The target, 2-hydroxychromene-2-carboxylate isomerase from Hyphomicrobiales: MPDPIRFYFDFASPYAYFAARQVDEIGAEFGRAVEWRPILMWAVLKAHGIAAPMDVPVKRAYMLNDMERSAAFFGMPYRRPVKLPLSSHLAGRLFYAVREQDPDKASALARRLLPAFFAEQWDISDAATLTELAAEVGIAPEMTAEALQGPVGRAGLEAAVADAVTAGVVGSPYFLVDGEGLFGADRLPQLRWFLGGGRT

The starting nanobody: QVQLQESGGGLVQAGGSLRLSCAASGSLSGIEYLGWYRQAPGKQRELVAVIQDDGANYADSVKGRFTISRDNAKNTVYLQMDSLRPEDTAVYYCNAEDLYSDENNYWGQGTQVTVSS

Co-folded model of the target and the binder:
């Protein structure tokens, strides 16, 4: 059984939203499962001693325009969020708490949250908003409340951040497969090439 | 610890204006966003406007009509609401959010805004 493609991403990253469909398509093309791993990019960058690009004014200005152009390039609906970046820790906790009980619902949740935030302007840092979106994919409000307040989601997200640091994740999205790491939505053609027999 | 207190709500005729204030007590150190949310009866709370060090952003429904601002000397954030419509009727909440900790997400108790025809 070949190992999955690990898809590290922050829910606050529009580039993860742009890449998500294609990484799933690449996984299907090569018979590789895609393991979605939400992380807190600020925490990973801090552990590496790297300044967050959105905190640097000239980089932020470039990135805000680049996100609009990238949405058009990928052919994806995009409305600039009112808060960008936003706190993604509640979304991450919810994902990992749900994954412990029902991996399919966690997968559906993650695939709902990205367009909710980037195409529909939902505030996914808000617990009430997360409760409503989780209900759309069959997660009961009581389960969401426990996931957001309890220890399982906190521990899962902390472990995912620690794993991402150890794996050398340097940005979102990041794809790790067969020991090879690729950073960025613009690396999807190289991911396909690598899985198709390209090797360094 | 941050405490937030809203004021300035009330009853106003459609087309009128109100200015909401949110006074913060305590340190805003680590707070990335100061913002206003609103909740109409039977609806989910929605983000209206947010201000951070490098600017302000607005929900599409209020853009061009509402202006968020801050006075750092008074530790206060404001929402100037012009051209008010009946659909702006809601309880308005002040919020302070830290991107790096869920323990530094603070809410006021809310102020009612009612816009009559």
């Amino acid at each position: 059984m070949p190992d999955p493609i690990r898809f590290y991403f922050d829910f606050a990253s529009p580039y993860a939203y742009f890449a998500a469909r294609q990484v799933d398509e690449i996984g299907a093309e090569f018979g590789r499962a895609v393991e979605w791993r939400p992380i807190l990019m600020w925490a990973v960058l801090k552990a590496h001693g790297i300044a967050a690009p959105m905190d640097v004014p000239v980089k932020r200005a470039y990135m805000l325009n680049d996100m609009e152009r990238s949405a058009a390039f990928f052919g994806m609906p995009y409305r600039r969020p009112v808060k960008l970046p936003l706190s993604s820790h509640l979304a991450g906790r919810l994902f990992y708490a749900v994954r412990e009980q029902d991996p399919d619902k966690a997968s559906a949740l993650a695939r709902r949250l990205l367009p909710a935030f980037f195409a529909e302007q939902w505030d996914i840092s808000d617990a009430a908003t997360l409760t409503e979106l989780a209900a759309e994919v069959g997660i009961a409000p009581e389960m969401t409340a426990e996931a957001l307040q309890g220890p399982v989601g906190r521990a899962g997200l902390e472990a995912a951040v620690a794993d991402a640091v150890t794996a050398g994740v340097v940005g979102s999205p990041y794809f790790l497969v067969d020991g090879e790491g690729l950073f960025g939505a613009d690396r999807l053609p190289q991911l396909r090439w690598f899985l198709g027999g390209g090797r360094t | 610890q941050v405490q937030l207190q809203e004021s300035g709500g009330g009853l106003v005729q459609a087309g009128g204006s109100l200015r909401l204030s949110c006074a913060a007590s305590g340190s805003l150190s680590g707070i990335e966003y100061l913002g206003w949310y609103r909740q109409a009866p039977g609806k989910q709370r929605e983000l209206v406007a947010v201000i951070q060090d490098d600017g302000a952003n607005y929900a599409d429904s209020v853009k061009g009509r509402f202006t968020i601002s801050r006075d750092n000397a008074k530790n206060t954030v404001y929402l100037q609401m012009d051209s008010l419509r009946p659909e702006d009727t809601a309880v308005y909440y002040c919020n302070a959010e830290d991107l790096y900790s869920d323990e530094n997400n603070y809410w006021g108790q809310g102020t009612q805004v009612t816009v009559s025809s």

The site combined helices with an exposed loop, Val82 to Ser87 of the target. The binder's Tyr33, Leu47, Val50 and Asn57 lay against this loop, and its Tyr37 and Glu97 bonded to the loop's Lys83. In the binder's CDR3, Tyr100 rested on target Trp42 and hydrogen-bonded to target Asp55, while Asp102 formed a salt bridge with target Arg93.

Residues are numbered sequentially along each chain, not by an antibody scheme. All structures and effects on binding were computed with a model, and none was measured. Each variant was built on the baseline, the best design up to that point.

Predicted affinity increased with L99I/D102Y, in CDR3, and this variant became the baseline. Asp102 had touched target His89 and paired with Arg93. Tyrosine gave up that salt bridge but settled against the target's Leu40, Trp42, Leu157 and Glu158, while its backbone hydrogen-bonded to His89 and Arg93. Ile99 kept leucine's contact with target Leu86 but lost Pro85. Covering a largely nonpolar patch with a ring plausibly contributed, although the two changes were not separated.

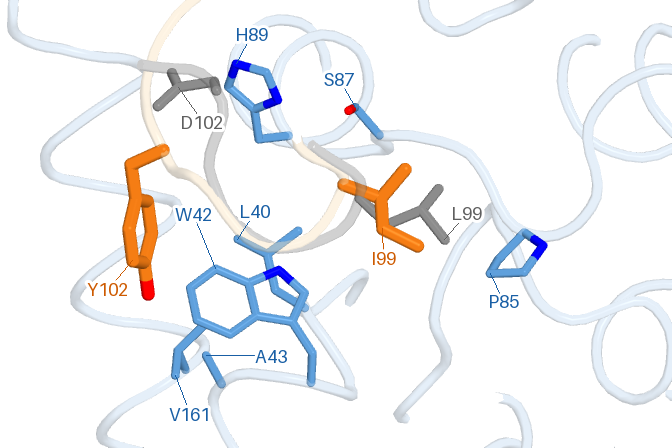
L99I/D102Y near target Leu40, Trp42, Pro85 and His89, with the old binder laid onto the new pose, old side chains in gray, new ones in orange and target residues in blue. Only one of the repeated predictions is pictured each time, with dashes for its possible hydrogen bonds; some don't hold up in repeat predictions, and the text doesn't count them.

N104Q, also in CDR3, was computed to be unfavorable. Asn104 had only grazed the target's His89, Leu90 and Arg93, and the longer glutamine found no lasting contact. Next door, binder Glu103 traded its backbone hydrogen bond to target His89 for a salt bridge with Arg93, so the cost may have come from a shift in the loop.

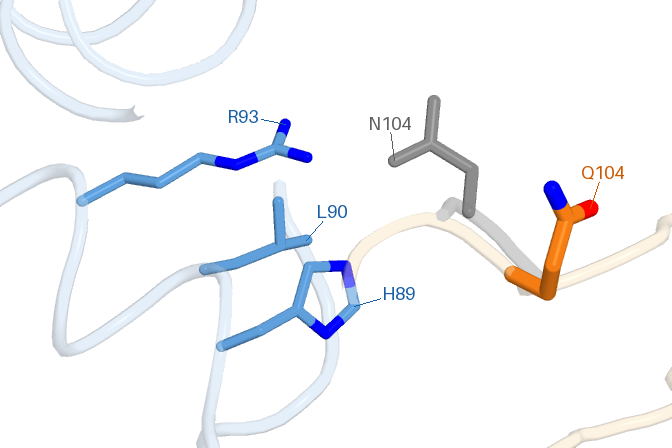
N104Q beside target His89, Leu90 and Arg93.

With Y100F/E103L, predicted binding was much weaker, and the model could not place the binder reliably. Phenylalanine lacks the hydroxyl that lets Tyr100 bond to target Asp55, and leucine removed a negative charge from position 103, whose backbone had bonded to target His89. Either change could have been responsible.

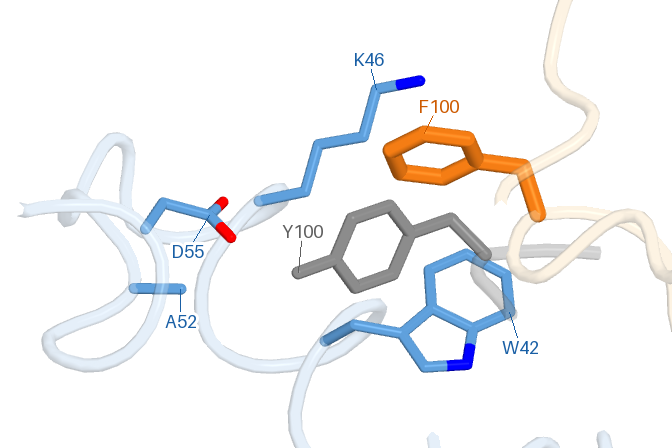
Y100F with target Trp42, Lys46, Ala52 and Asp55.

Y100A/S101N was expected to hurt. Alanine still touched target Trp42 but could not reach Asp55, and Asn101 lost serine's faint contact with target Trp42 and His89. The salt bridge from binder Arg45 to target Asp126 also disappeared. Losing the tyrosine was a plausible cause, but it was not tested alone.

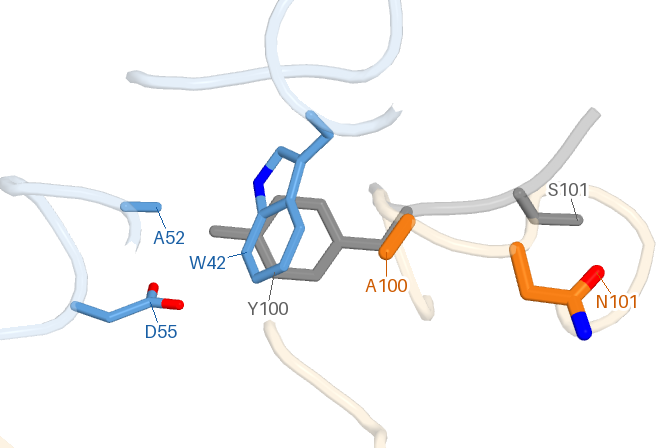
Y100A/S101N near target Trp42, Ala52 and Asp55.

Predicted affinity decreased with I99V. Valine, one carbon smaller, still lay against target Leu86 and also touched Ser87, but binder Glu103 lost its backbone bond to target His89. The local contacts did not explain the decline; isoleucine may have supported the shape of CDR3 better.

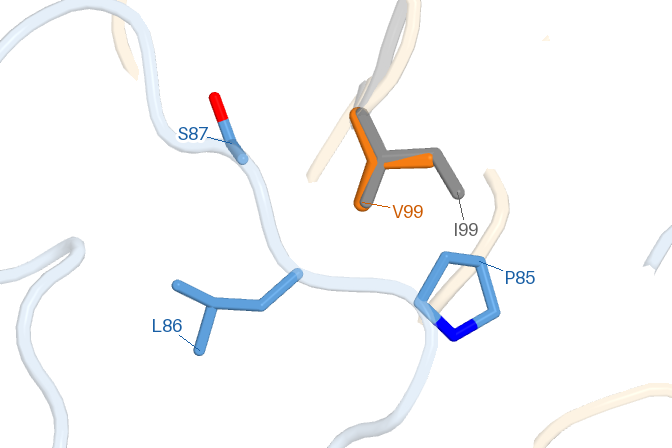
I99V against target Pro85, Leu86 and Ser87.

V50Q, in CDR2, made the nanobody less likely to bind, by the model. Val50 had nestled against the target's Val82 and Lys83, whereas glutamine only brushed Lys83. Binder Tyr37 also lost its hydrogen bonds to target Lys83 and Asp123, and new contacts from binder Glu32 did not compensate. A polar amide apparently suited this nonpolar spot poorly and may have unsettled the neighboring framework.

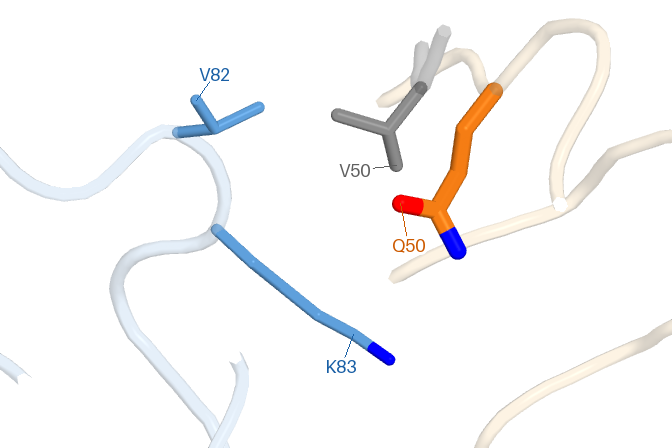
V50Q next to target Val82 and Lys83.

N104D was computed to be favorable and was carried into the baseline. Where asparagine had made only glancing contact, aspartate hydrogen-bonded to target His89 and formed a salt bridge with Arg93. The two side chains are nearly identical in shape and no other contacts changed, which pointed to the negative charge as the source of the gain.

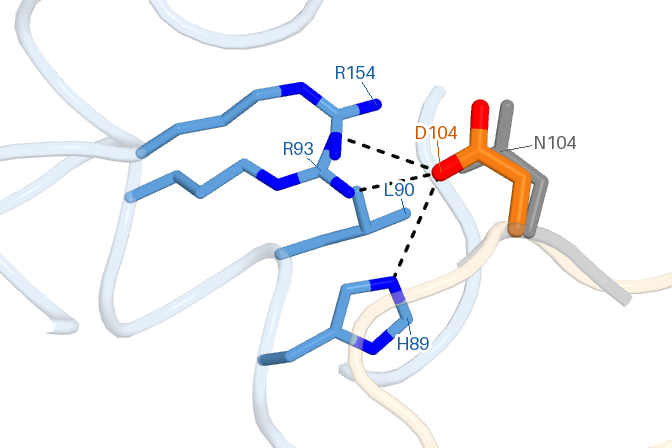
N104D among target His89, Leu90, Arg93 and Arg154.

Y100L/D104W brought a large drop in predicted affinity and left no trustworthy model of the complex. Leucine could not supply Tyr100's hydrogen bond to target Asp55, and bulky, neutral tryptophan could not replace Asp104's salt bridge to target Arg93. How the loss divided between them was unknown.

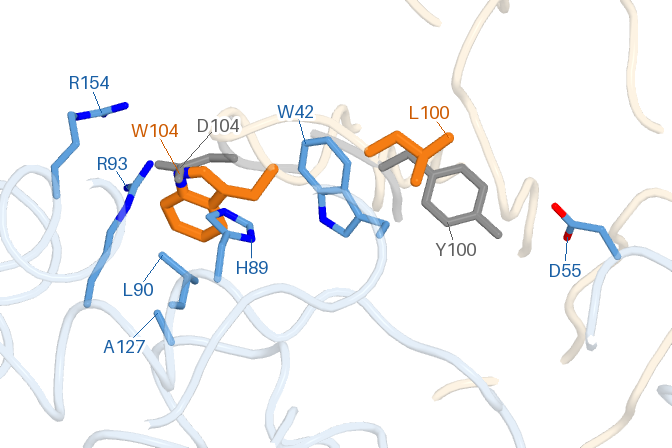
Y100L/D104W with target Trp42, Asp55, His89 and Arg93.

Predicted binding was weaker with E97H/Y102I. His97 stayed against target Lys83 and kept the hydrogen bond to the backbone of Ser87, but lost glutamate's salt bridge to Lys83. Ile102 retained a backbone bond to target Arg93 while giving up tyrosine's packing on Leu40, Trp42, Leu157 and Glu158. Nonpolar character alone was evidently not enough to reach that patch, though either change might have caused the decline.

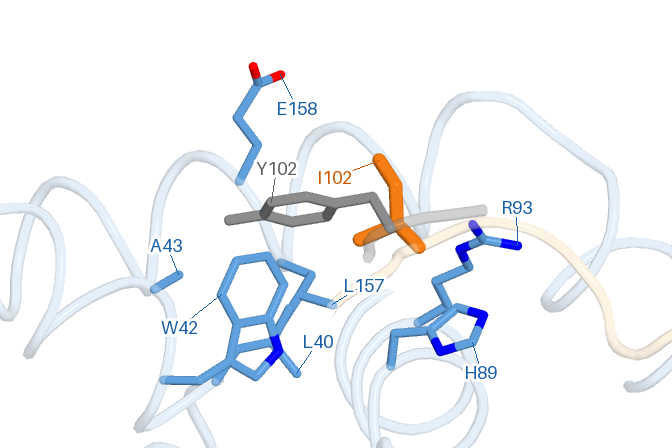
Y102I near target Leu40, Trp42, Arg93, Leu157 and Glu158.

Y102N was also expected to hurt. Asparagine kept the backbone bond to target Arg93 but left the nonpolar patch uncovered. Hydrogen bonds from binder Ile99 to target Trp42 and from binder Asp104 to target His89 vanished too. Because this change came alone, it suggested that the ring both supplied packing and steadied its CDR3 neighbors.

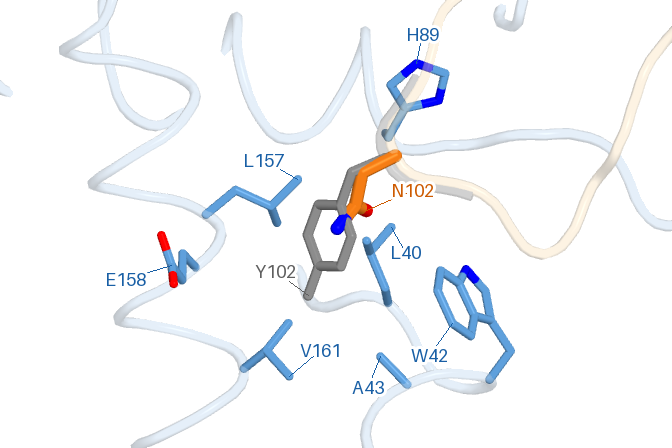
Y102N with target Leu40, Trp42, His89, Leu157 and Glu158.

The model found N57R/D98S strongly unfavorable. Asn57, in CDR2, had lain on target Val82 and bonded to its backbone. Arginine instead bonded to the backbone of target Pro81 and pressed against Arg80, bringing positive charges together. Ser98 lost aspartate's light touch on target Ser87, and binder Tyr37 and Arg45 lost their bonds to target Asp123 and Asp126. Repulsion was a reasonable suspect, but Asp98 might also have helped shape CDR3.

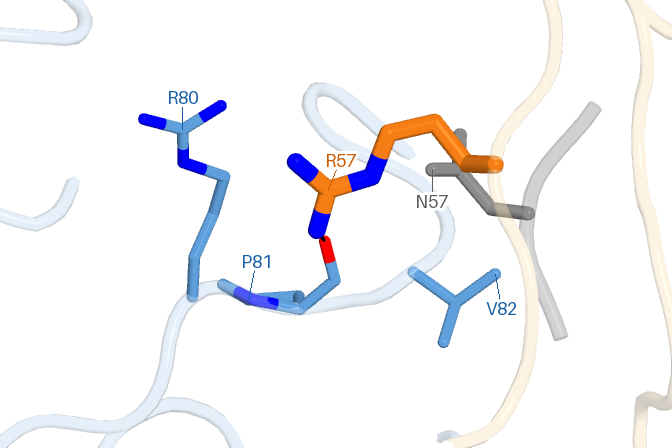
N57R beside target Arg80, Pro81 and Val82.

A56G left predicted affinity essentially unchanged, and the baseline was kept. Neither alanine nor glycine at this CDR2 position made sustained contact with the target. Binder Asn57 lost its hydrogen bond to target Val82 while binder Val50 gained packing there, with no clear net effect.

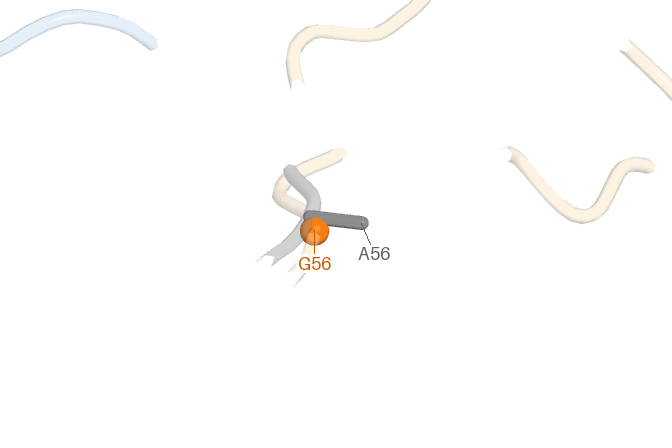
A56G, with no target residue close enough to be drawn.

With D53G/Y102D, the nanobody was less likely to bind, by the model. Position 53 stayed clear of the target before and after. Asp102 touched target His89 and kept the backbone bond to Arg93, but it lost the ring's packing and sat close to the like charge of target Glu158. This resembled the loss with Y102N, although an indirect effect of the glycine could not be excluded.

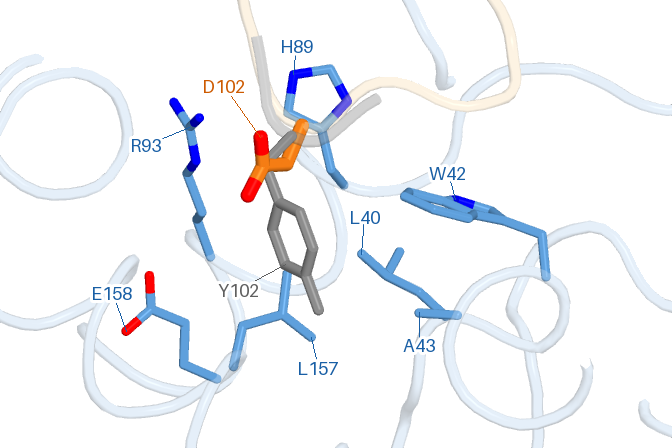
Y102D near target Trp42, His89, Arg93 and Glu158.

Q52D/N57M, in CDR2, was computed to be roughly neutral and was not kept. Gln52 had by now only a marginal contact with target Arg60, and the shorter aspartate made no stable contact despite its complementary charge. Met57 preserved the packing on target Val82 without asparagine's hydrogen bond, again suggesting that this bond was dispensable.

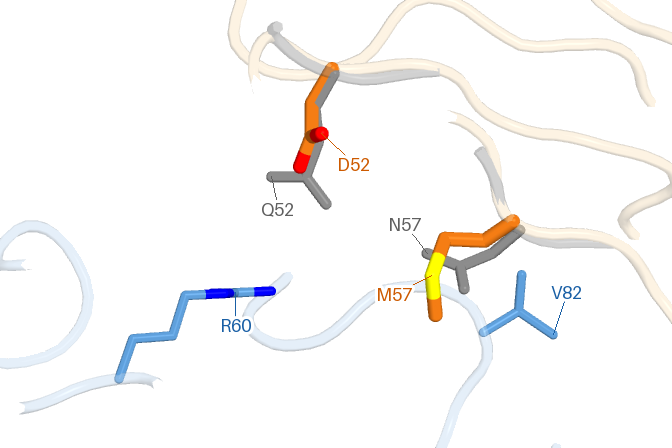
Q52D/N57M with target Arg60 and Val82.

Predicted binding was stronger with Q52R/G55E, which became the baseline. Arg52 exchanged glutamine's weak contact with target Arg60 for a salt bridge to target Asp55. Binder Glu55, replacing a glycine with no steady contact, paired with target Arg60. These long, oppositely charged side chains appeared to complement the target's own charges, though neither was tested alone. Binder Asn57 and Asp104 lost their hydrogen bonds to target Val82 and His89 along the way.

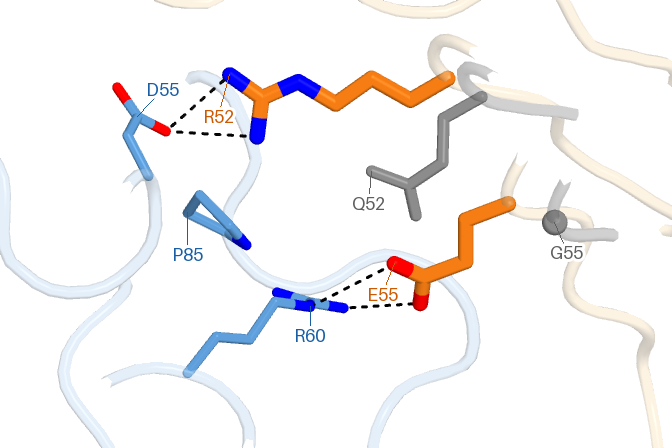
Q52R/G55E near target Asp55, Arg60 and Pro85.

E32N/Y102D made little difference to predicted affinity, so the baseline stood. Position 32, in CDR1, had no lasting target contact in either form. Asp102 again gave up the ring's packing, but this time it formed salt bridges with the target's Arg93 and Arg154. These may have offset the loss, suggesting that the value of a residue here depended on the rest of the binder.

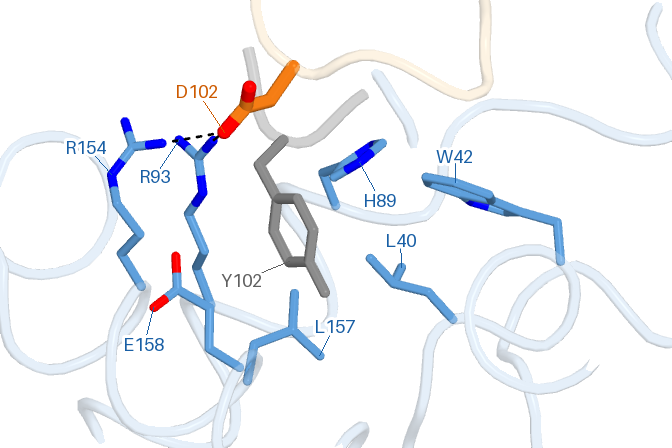
Y102D among target Trp42, His89, Arg93, Arg154 and Glu158.

The best design overall carried Q52R/G55E/L99I/D102Y/N104D. Its interface was modelled with confidence, and its predicted binding was much stronger than that of the starting nanobody.

The final sequence: QVQLQESGGGLVQAGGSLRLSCAASGSLSGIEYLGWYRQAPGKQRELVAVIRDDEANYADSVKGRFTISRDNAKNTVYLQMDSLRPEDTAVYYCNAEDIYSYEDNYWGQGTQVTVSS

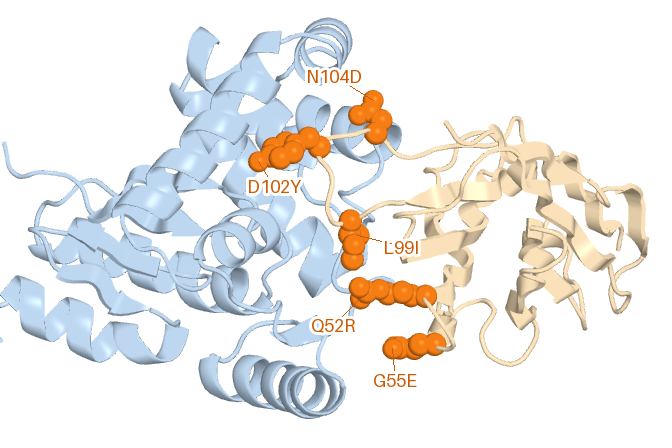
The whole final complex, with the target in pale blue, the binder in pale orange and the side chains that differ from the start as orange spheres.

Taken together, the predictions favored a CDR3 that combined packing with well-placed charge. Tyrosine at binder position 102 covered the target's Leu40, Trp42, Leu157 and Glu158, and aspartate at 104 paired with target Arg93. Isoleucine was preferred to valine at 99, against target Leu86. Tyr100, spanning target Trp42 and Asp55, looked worth keeping: every variant that replaced it had weaker predicted binding, although each carried a second change.

Along the target's exposed loop, the model favored compact, nonpolar Val50 and the retained bonds from binder Tyr37 and Glu97 to target Lys83. At the CDR2 edge, it favored arginine at 52 together with glutamate at 55, facing target Asp55 and Arg60 respectively.

The predictions argued against glutamine at binder positions 50 and 104 and, less certainly, against a positive charge at 57 near target Arg80. They also discouraged shrinking the side chain at 102, which broke even only when an aspartate there engaged the target's Arg93 and Arg154.